Designing a minibinder against tRNA pseudouridine synthase C

The target is tRNA pseudouridine synthase C from Gammaproteobacteria.

Target sequence: MNNEPKIIFEDDQLLAAYKPEGWLVHRSEIDRYENRILLQYLRDLCGQYLYPVHRLDKPTSGVIIFGKSGEIAAQLQRQLESDNSVKKYLAVCRGHCLEQGFIDYPLPPVADFKHQRKRPRAELPRQPAITLYRRLDTIELPYEVDKYPTSRYSLVEIQLKTGRRHQIRRHFKHLHHPLIGCPKYGKSSHNRFFAQQFGIERLLLHAIQLEINHPIMEKRLTINSTPKGNFLELIEKLKWDDHFRKSESKS

Starting binder sequence: MARKLTEEEIIEALKIVLKIFKAFTNGDTEGIDKEYEKLRRLVSRENMPRIPELIKKGKWPEELKKR

Structure prediction before any mutation:
Amino acid sequence: MNNEPKIIFEDDQLLAAYKPEGWLVHRSEIDRYENRILLQYLRDLCGQYLYPVHRLDKPTSGVIIFGKSGEIAAQLQRQLESDNSVKKYLAVCRGHCLEQGFIDYPLPPVADFKHQRKRPRAELPRQPAITLYRRLDTIELPYEVDKYPTSRYSLVEIQLKTGRRHQIRRHFKHLHHPLIGCPKYGKSSHNRFFAQQFGIERLLLHAIQLEINHPIMEKRLTINSTPKGNFLELIEKLKWDDHFRKSESKS
Amino acid sequence: MARKLTEEEIIEALKIVLKIFKAFTNGDTEGIDKEYEKLRRLVSRENMPRIPELIKKGKWPEELKKR
């Protein structure tokens, strides 16, 4: 299964790509030993300098965009912070969540304990954070993973109104429906179950759609990335794939 | 000020929530933002976390349960 970055859309102003799970968008001291750096890979692939616009967490897969100039990147950054963009995700969470809902729960900054800067966590202000979701499907599996005789999971579509670090992962923990495969915020017993039963050792969170206004041509771009690899295989195994057949390829 | 929502405020808040969900289903981002701001003004920041709890408990007025 080919799990490397791919260009989804490219013109003179911007590039959109698929980021695989486990790739960094750009180098960081926290993950200094990770050599899979999306920005560098894409620069080499397209032969051109690319400017960061936004990020996906290292374990999150899906669609991401870059500017081909600093000015374009800044325009795109402003869009992504406004109501002029749509950011949709697909995830698998523990339990049967509400059919539709939202989470409006401010989040503290994610800690950075690089030796240059240390501050008490209690003094850091929480930032506004808002996540909307709808449940696409559910499953109840005949396995006792924790104290219940069966285990329950939901496939969810998520739309962000804000973009805080680890926002979806932390919000779904707050909701008591932690994302499957999340080591930091998830439930280890359910993560182990998915690893053992389905071979899933990744965070089940994927950025499926980014919708923006083109910065120059004044047209709307919708850039899609369907789940790939073992995330897609899981969706098919659980018979959740009907949710992705509206514009399906027939190959 | 930690003021309890009145019954009228709860009913109005849940009507706004239904509009948010309809806009979400239809892909209407501007509608989501517009209705969300109405909700925030109606219930204030302190009471906003209580709205998801009311949704979770299923306390919908009869005229809204069909939505």
């Amino acid at each position: 299964m080919n799990n490397e970055p791919k260009i989804i859309f490219e013109d003179d102003q911007l590039l959109a790509a698929y980021k695989p799970e486990g790739w960094l968008v750009h180098r960081s001291e926290i993950d200094r030993y990770e050599n899979r750096i999306l920005l560098q890979y894409l620069r080499d692939l397209c032969g051109q300098y690319l400017y960061p616009v936004h990020r996906l967490d290292k374990p999150t897969s899906g669609v991401i965009i870059f500017g081909k100039s600093g000015e374009i990147a800044a325009q795109l950054q402003r869009q992504l912070e406004s109501d002029n963009s749509v950011k949709k995700y697909l995830a698998v969470c523990r339990g049967h969540c509400l059919e539709q809902g939202f989470i409006d729960y401010p989040l503290p900054p994610v800690a950075d304990f690089k030796h240059q800067r240390k501050r008490p966590r209690a003094e850091l202000p929480r930032q506004p954070a808002i996540t909307l979701y709808r449940r696409l499907d559910t499953i109840e599996l005949p396995y006792e993973v924790d104290k219940y005789p069966t285990s329950r999971y939901s496939l969810v579509e998520i739309q962000l109104k804000t973009g805080r670090r680890h926002q979806i992962r932390r919000h779904f923990k707050h909701l008591h429906h932690p994302l499957i495969g999340c080591p930091k915020y998830g439930k280890s017993s359910h993560n182990r179950f998915f690893a053992q039963q389905f071979g899933i050792e990744r965070l089940l969170l994927h950025a499926i759609q980014l919708e923006i206004n083109h910065p120059i041509m004044e047209k709307r771009l919708t850039i899609n990335s369907t789940p790939k690899g073992n995330f897609l295989e899981l969706i098919e195994k659980l018979k959740w794939d009907d949710h992705f057949r509206k514009s399906e390829s027939k190959s | 000020m930690a003021r309890k929502l009145t019954e009228e405020e709860i009913i109005e808040a849940l009507k706004i929530v239904l509009k948010i969900f309809k806009a979400f289903t239809n892909g209407d981002t501007e509608g989501i933002d517009k209705e969300y701001e109405k909700l925030r003004r109606l219930v204030s920041r302190e009471n906003m976390p209580r709205i998801p709890e009311l949704i979770k408990k299923g306390k919908w007025p009869e005229e809204l349960k069909k939505r």

All structures here, and all verdicts on whether a change helps, harms or preserves binding, are computed rather than measured.

1. What does D33Y/K56M do, given that the binder's Asp33 forms a salt bridge with target Lys161 and lies against the like-charged target Asp83, while its Lys56 grazes target Leu98? Result: The pair is predicted to diminish binding, so the starting design remains the running best. The variant cannot be placed reliably on the target. Tyrosine may be too bulky for this polar spot, though either replacement could be responsible.

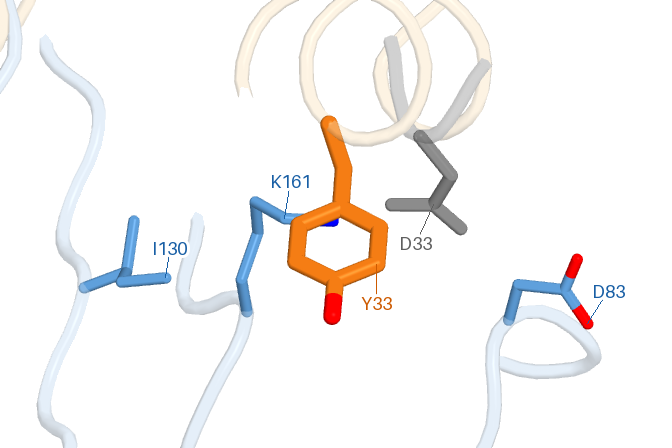
D33Y laid onto the earlier pose near target Asp83, Ile130 and Lys161, with the old side chain gray, the new one orange and target residues blue. Only one of the repeated predictions is pictured each time, with dashes for its possible hydrogen bonds; the discussion ignores those that don't recur across predictions.

2. The binder's Leu39 and Ile55 both rest on target Phe102, and Ile55 also meets target Leu98. How does L39F/I55T fare? Result: It comes out behind in the prediction, with no dependable bound arrangement, and is dropped. A larger ring at 39 could crowd the target's Phe102, or threonine could cover the nonpolar patch less well.

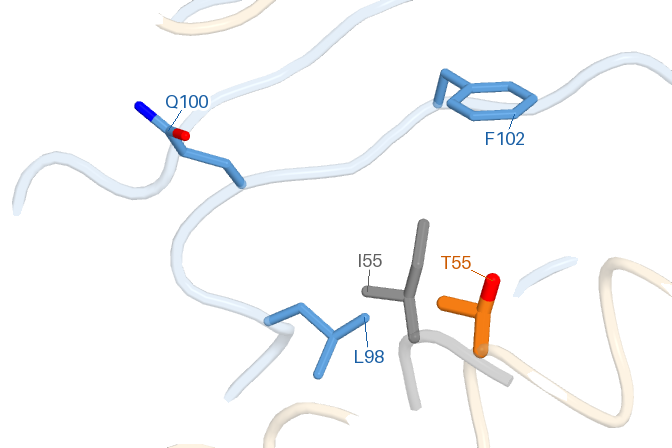
I55T overlaid on the earlier pose, with target Leu98, Gln100 and Phe102.

3. On the binder's first helix, Ile20 brushes target Leu132, Phe21 covers target Gln100, Gly101 and Phe102, and Phe24 lies across target Leu132, Tyr133, Arg134 and Gln159. What follows from I20E/F21D/F24S? Result: The modelled interface deteriorates, and the running best stands. The binder's position becomes uncertain, probably because charged or small polar groups give up nonpolar burial against the target's strands and are costly to remove from water.

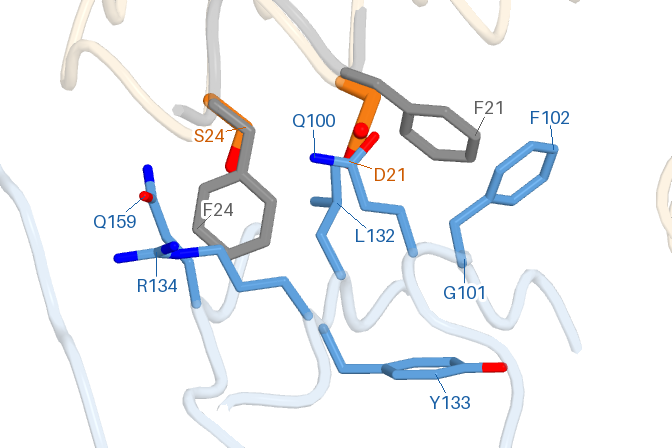
F24S and F21D on the earlier pose, with target Gln100, Gly101, Phe102, Leu132, Tyr133, Arg134 and Gln159.

4. Thr29, on the binder's second helix, sits against target Val86. What is the effect of T29N? Result: This single replacement is predicted to boost binding greatly and gives the new running best. Asn29 keeps that contact and adds hydrogen bonds to the target's Gln159, Lys161 and Asp83 backbone. Its amide reaches farther than threonine's hydroxyl and can both donate and accept, which likely suits this polar cluster. Elsewhere, binder Phe21 gains a backbone hydrogen bond with target Gln100, and binder Tyr36 loses touch with target Lys161.

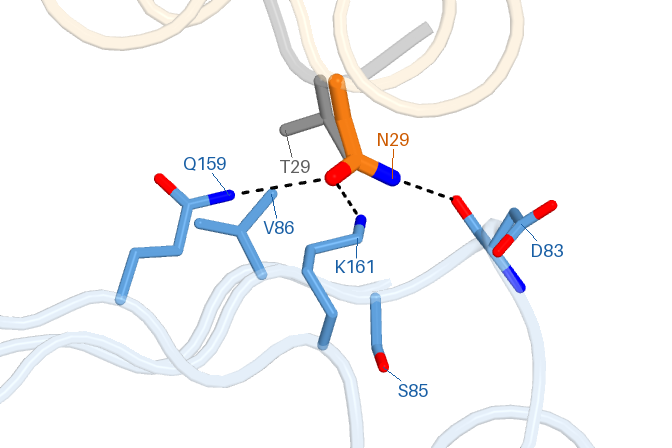
T29N with target Asp83, Ser85, Val86, Gln159 and Lys161.

5. What happens with R45Y, where the binder's third-helix Arg45 only just reaches target Pro106? Result: The design falls far behind in the prediction and is discarded. No trustworthy placement emerges, and the faint original contact does not explain so large a loss. Arginine's charge or flexibility may matter here.

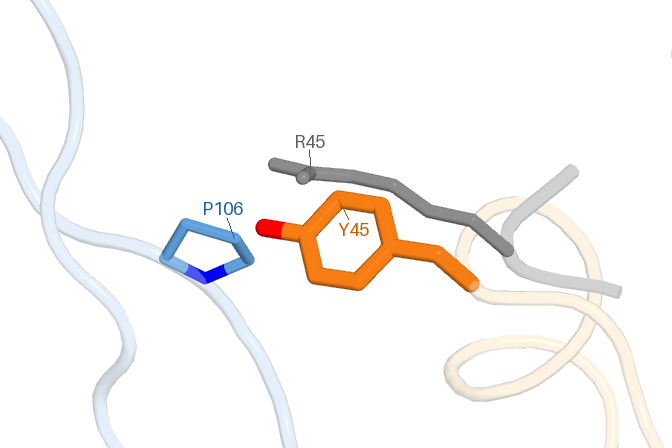
R45Y beside target Pro106.

6. Binder Phe24 spans target Leu132, Tyr133, Arg134 and Gln159, binder Arg40 has no lasting target contact, and binder Lys56 skims target Leu98 and His176. How does F24D/R40I/K56T compare? Result: The modelled interface deteriorates sharply, leaving the binding geometry unresolved and the running best unchanged. Exchanging a broadly packed ring for a short, charged aspartate is the likeliest cause, although it is not tested alone.

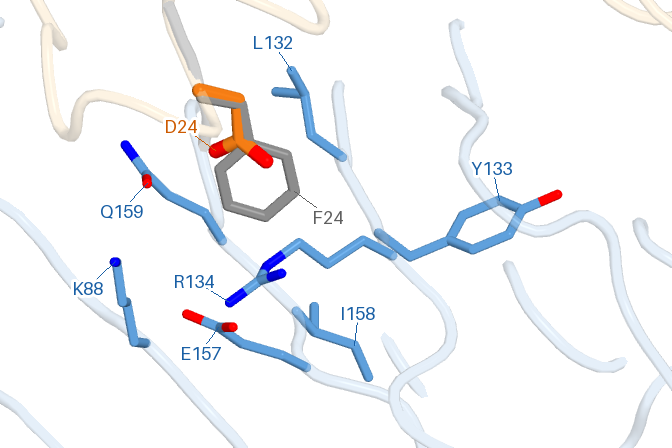
F24D superimposed on the earlier pose, with target Lys88, Leu132, Tyr133, Arg134, Glu157, Ile158 and Gln159.

7. Binder Asp33 pairs with target Lys161 beside target Asp83. The binder's Arg45 lightly touches target Pro106, and its Ile55 grazes target Leu98, Gln100 and Phe102. What does D33E/R45A/I55L bring? Result: It is predicted to diminish binding and is not kept. Glu33 preserves both the salt bridge and the nearby like charge, Ala45 makes no steady contact, and Leu55 brushes only target Phe102. The backbone hydrogen bond between binder Phe21 and target Gln100 also disappears. These small losses may add up while the repulsion goes unrelieved.

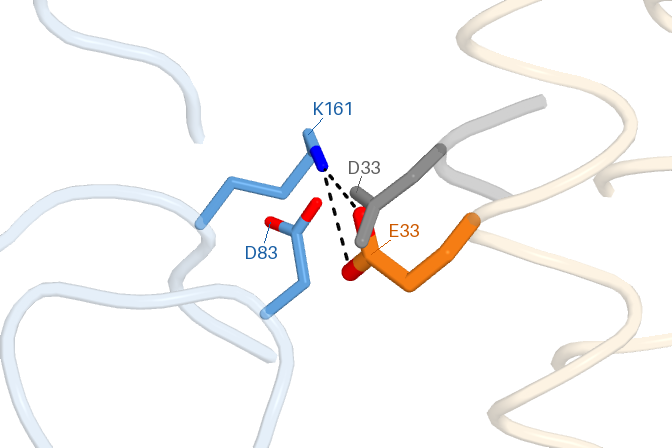
D33E with target Asp83 and Lys161.

8. What comes of D33A/R40F, which replaces the binder's salt-bridge partner for target Lys161, along with a second-helix arginine that makes no steady target contact? Result: Predicted binding diminishes greatly, and the running best holds. The binder has no well-defined position. Alanine removes the repulsion with target Asp83 but cannot bond to the lysine, which may be the greater cost. The new phenylalanine could also contribute.

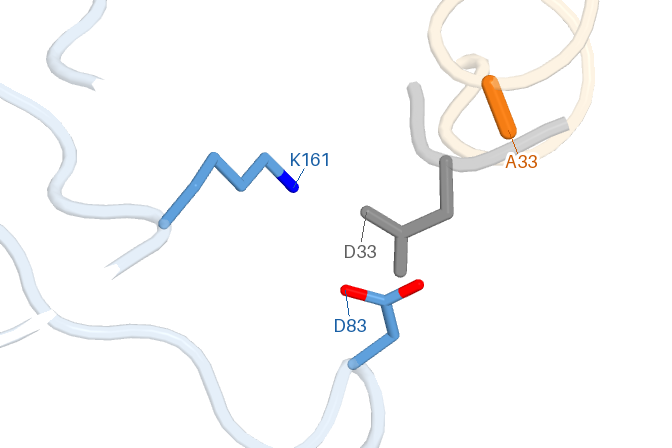
D33A with target Asp83 and Lys161.

9. Binder Tyr36 lies against target Phe102, Asp104 and Ile130 and hydrogen-bonds to that aspartate. Binder Lys19 has no regular target partner, and binder Ile55 skims target Leu98, Gln100 and Phe102. Where does K19R/Y36H/I55V land? Result: It comes out far behind in the prediction and is set aside. Without a reliable complex, the cause is unclear. Smaller side chains at 36 and 55 may lose packing that nothing else in this design makes up for.

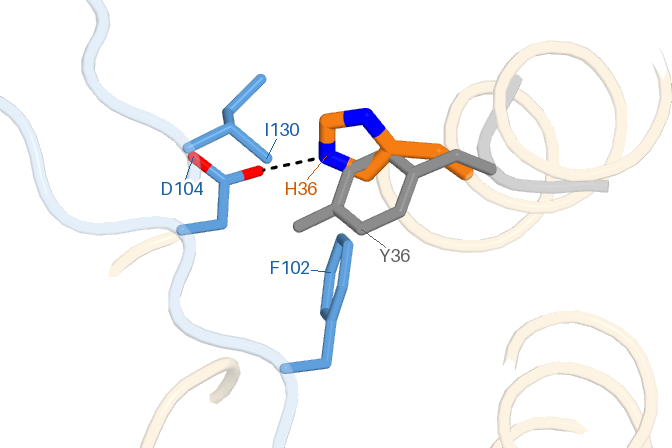
Y36H with target Phe102, Asp104 and Ile130.

10. Binder Phe21 covers target Gln100, Gly101 and Phe102, with a backbone hydrogen bond to the glutamine. On the binder's third helix, Met48 meets target Asp104 and Pro52 meets target Phe102. How does F21S/M48D/P52L perform? Result: The modelled interface deteriorates severely, with no convincing placement, so none of these replacements is retained. Serine probably loses nonpolar coverage, and Asp48 may repel the target's Asp104, but the effects cannot be separated.

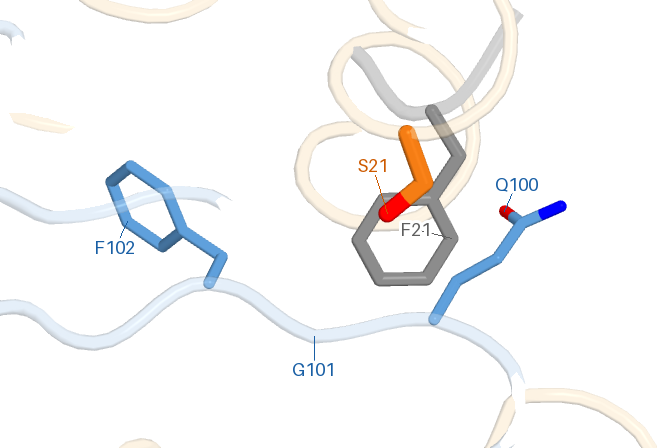
F21S with target Gln100, Gly101 and Phe102.

11. Binder Phe24 contacts target Leu132, Tyr133, Arg134 and Gln159, while target Phe102 is touched by binder Pro52 and, faintly, binder Leu39. What does F24S/L39Q/P52Q do? Result: The combination is predicted to diminish binding steeply, and the running best stays. Its bound arrangement is uncertain. Every design so far that removes Phe24 has lost ground, suggesting that the ring is an anchor, although other replacements always accompany its removal.

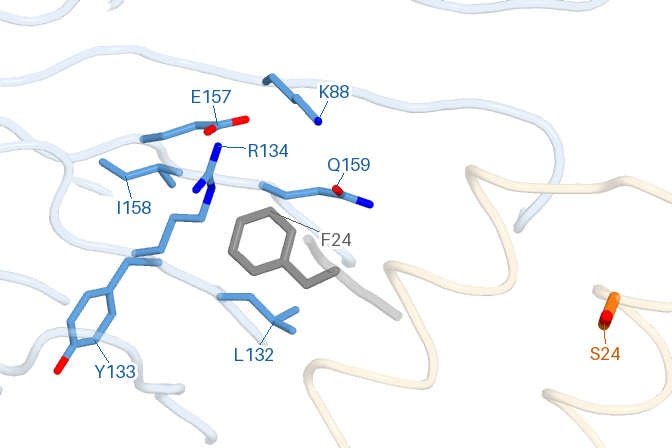
F24S laid onto the earlier pose, with target Lys88, Leu132, Tyr133, Arg134, Glu157, Ile158 and Gln159.

12. The binder's Tyr36, Pro52 and, more loosely, Ile55 gather around target Phe102, with the tyrosine also touching target Ile130 and hydrogen-bonding to target Asp104. What is the outcome of Y36H/P52Q/I55V? Result: The modelled interface improves greatly, and all three replacements enter the running best. His36 keeps the hydrogen bond, and Val55 remains peripheral. Gln52 hydrogen-bonds to the backbone of target Phe102 and Asp104 and lies along target Ile103 and Asp104. Binder Ile20 now reaches target Phe102, while binder Lys56 bonds to the target's His174 backbone and rests on its Leu175.

Since Y36H/I55V also appears in design 9, Gln52 is the likely source of the gain: its amide can pair with a strand's exposed backbone, as proline's ring cannot. That comparison is imperfect, because design 9 also carries K19R, and design 11 shows that P52Q does not guarantee a gain.

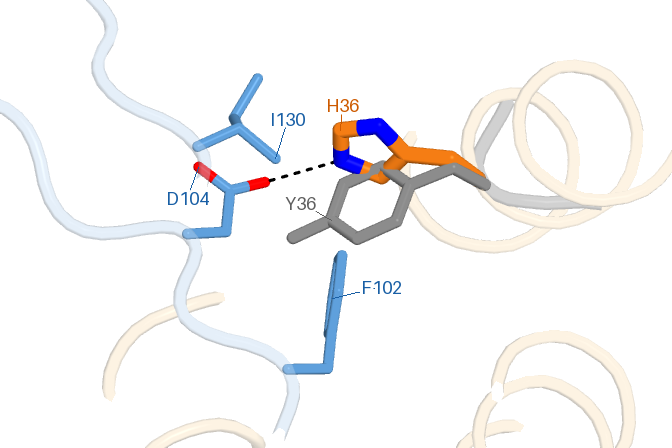
Y36H alongside target Phe102, Asp104 and Ile130.

13. Binder Phe21 still covers target Gln100, Gly101 and Phe102, and binder Asp33 still pairs with target Lys161 next to target Asp83. How does F21L/D33N turn out? Result: It comes out ahead in the prediction and becomes the running best. Leu21 covers the same residues, without the backbone hydrogen bond. Asn33 hydrogen-bonds to the target's Lys161 and Asp83 backbone, plausibly keeping a polar link while shedding the repulsion, though neither replacement is isolated. Binder Ile20 gains contact with target Leu132, and binder Phe24 with target Glu157 and Ile158. Meanwhile, the binder's Thr25, Asn29 and His36 lose their hydrogen bonds to target Gln100, Lys161 and Asp104, respectively.

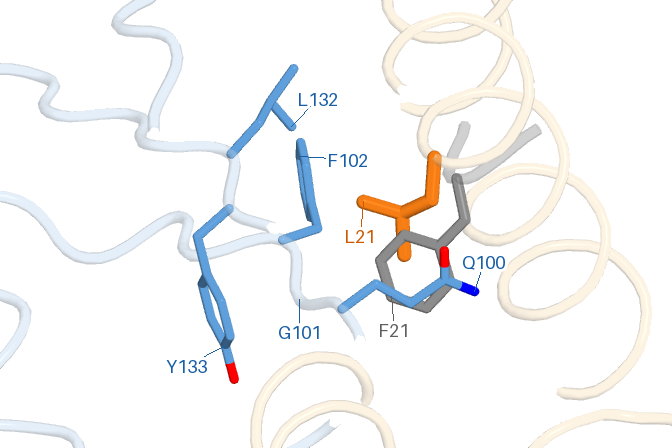
F21L with target Gln100, Gly101, Phe102, Leu132 and Tyr133.

14. Binder Thr25 now just grazes target Gln100 and Arg134. What does T25I do? Result: The design comes out about level in the prediction and is not adopted. Ile25 touches the same residues just as lightly, so this position probably lies at the rim. Binder Ile32 picks up target Lys161, while binder Phe24 loses target Ile158.

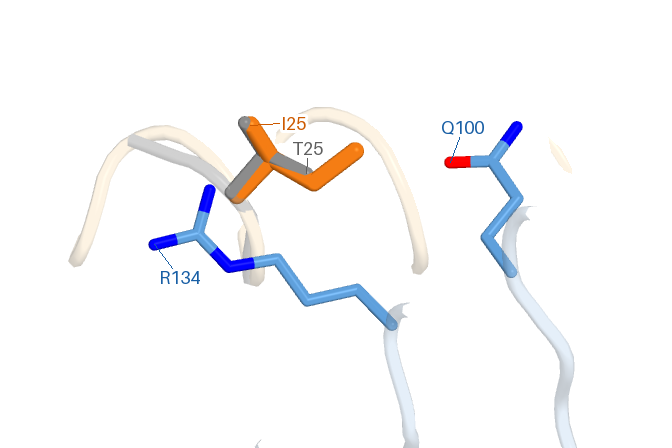
T25I with target Gln100 and Arg134.

15. What follows from Q52W, given that binder Gln52 bonds to the backbone of target Phe102 and Asp104 and rests against target Ile103? Result: The modelled interface deteriorates greatly, so glutamine stays. Trp52 contacts target Phe102, Ile103, His174 and Leu175 and hydrogen-bonds to the histidine. However, the backbone bonds vanish, and the binder's Ile20 and Ile32 both lose target Leu132. Added bulk apparently cannot substitute for well-matched hydrogen bonds, and it may shift the binder.

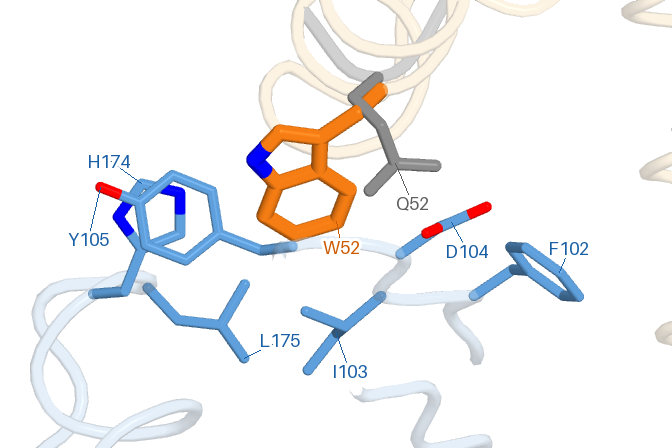
Q52W with target Phe102, Ile103, Asp104, Tyr105, His174 and Leu175.

16. Binder Leu18 brushes target Gln100, binder Thr25 brushes target Gln100 and Arg134, and Trp60, in a binder loop, has no lasting target contact. How does L18A/T25I/W60T fare? Result: Predicted binding is essentially unchanged, and the running best is kept. Ala18 and Thr60 have no steady partners, and Ile25 remains marginal. Binder Ile32 and His36 gain target Lys161 and Ile130, respectively, perhaps offsetting binder Phe24's loss of target Glu157 and Ile158.

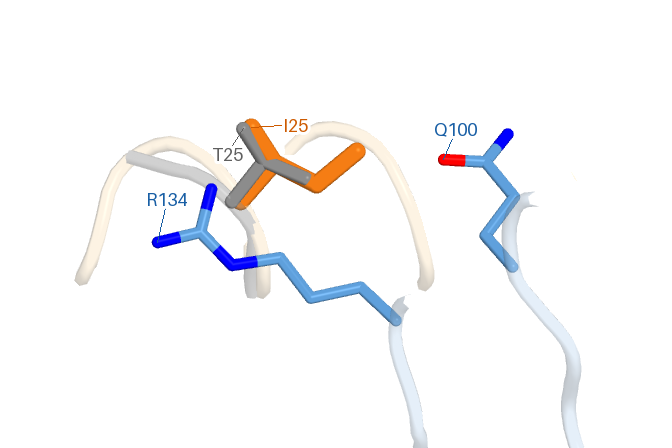
T25I beside target Gln100 and Arg134.

17. What comes of T25I/K65A, which replaces the binder threonine skimming target Gln100 and Arg134, and a loop lysine with no regular target contact? Result: The modelled interface holds roughly steady, and neither replacement is carried forward. Ile25 keeps the light contacts and Ala65 adds none, suggesting that both positions contribute little. Binder Ile32 gains target Lys161 as binder His36 loses it, and binder Phe24 loses target Ile158.

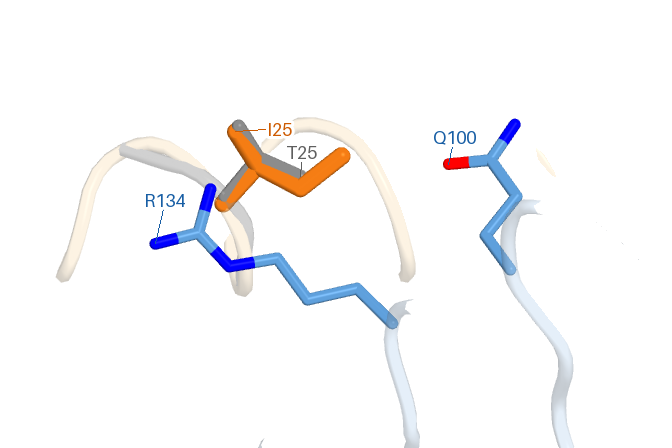
T25I near target Gln100 and Arg134.

18. Ile16 and Glu37, on the binder's first and second helices, make no steady target contact. What is the effect of I16L/E37R? Result: The prediction is about even, so the running best stands. Neither new side chain engages the target, which probably explains why even a charge reversal is tolerated. Packing against target Lys161 again passes from binder His36 to binder Ile32.

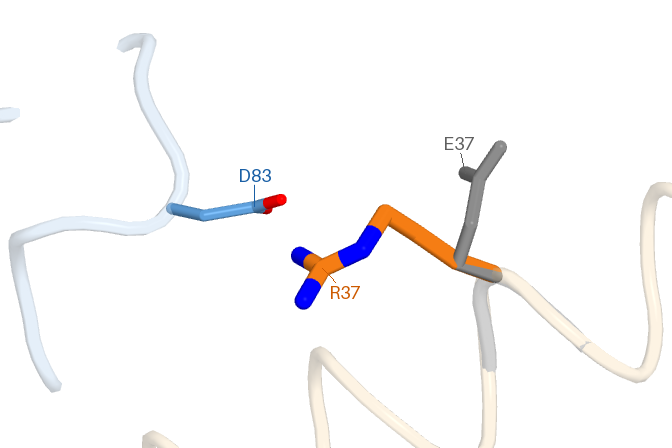
E37R with target Asp83.

The overall best is design 13, which carries F21L/T29N/D33N/Y36H/P52Q/I55V. Its interface is confidently modelled, and it comes out far ahead of the start in the prediction.

Final binder sequence: MARKLTEEEIIEALKIVLKILKAFTNGDNEGINKEHEKLRRLVSRENMPRIQELVKKGKWPEELKKR

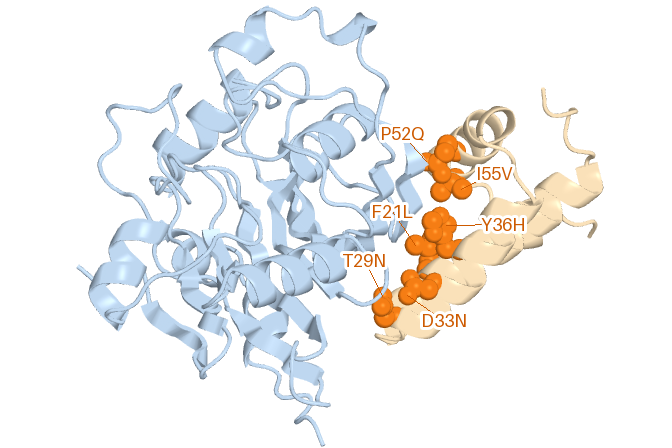
The whole final complex, with the target pale blue, the binder pale orange and side chains that differ from the start as orange spheres.

The predictions favor a binder that covers the target's strands with nonpolar side chains. The binder's Val17, Ile20, Leu21 and Leu39, joined by the ring of His36, surround target Phe102. Its Ile20, Phe24 and Ile32 meet target Leu132. A large ring appears to suit position 24, while either leucine or phenylalanine serves at 21.

Around this core, the predictions favor neutral amides that reach the target's backbone: binder Asn29 and Asn33 at target Asp83, and binder Gln52 at target Phe102 and Asp104. Single replacements support positions 29 and 52 most directly. Binder Arg45 also appears worth keeping, and in the final model it forms a salt bridge with target Asp104. Binder Met48 rests on that same aspartate, and binder Lys56 extends the interface to target His174 and Leu175.

The modelled outcomes argue against tyrosine at binder position 45 and tryptophan at 52. Less directly, they argue against small polar or acidic residues at 21 and 24, and against alanine, tyrosine or a negative charge at 33. Binder positions 16, 18, 25, 37, 60 and 65 tolerate the replacements tried, with no predicted benefit.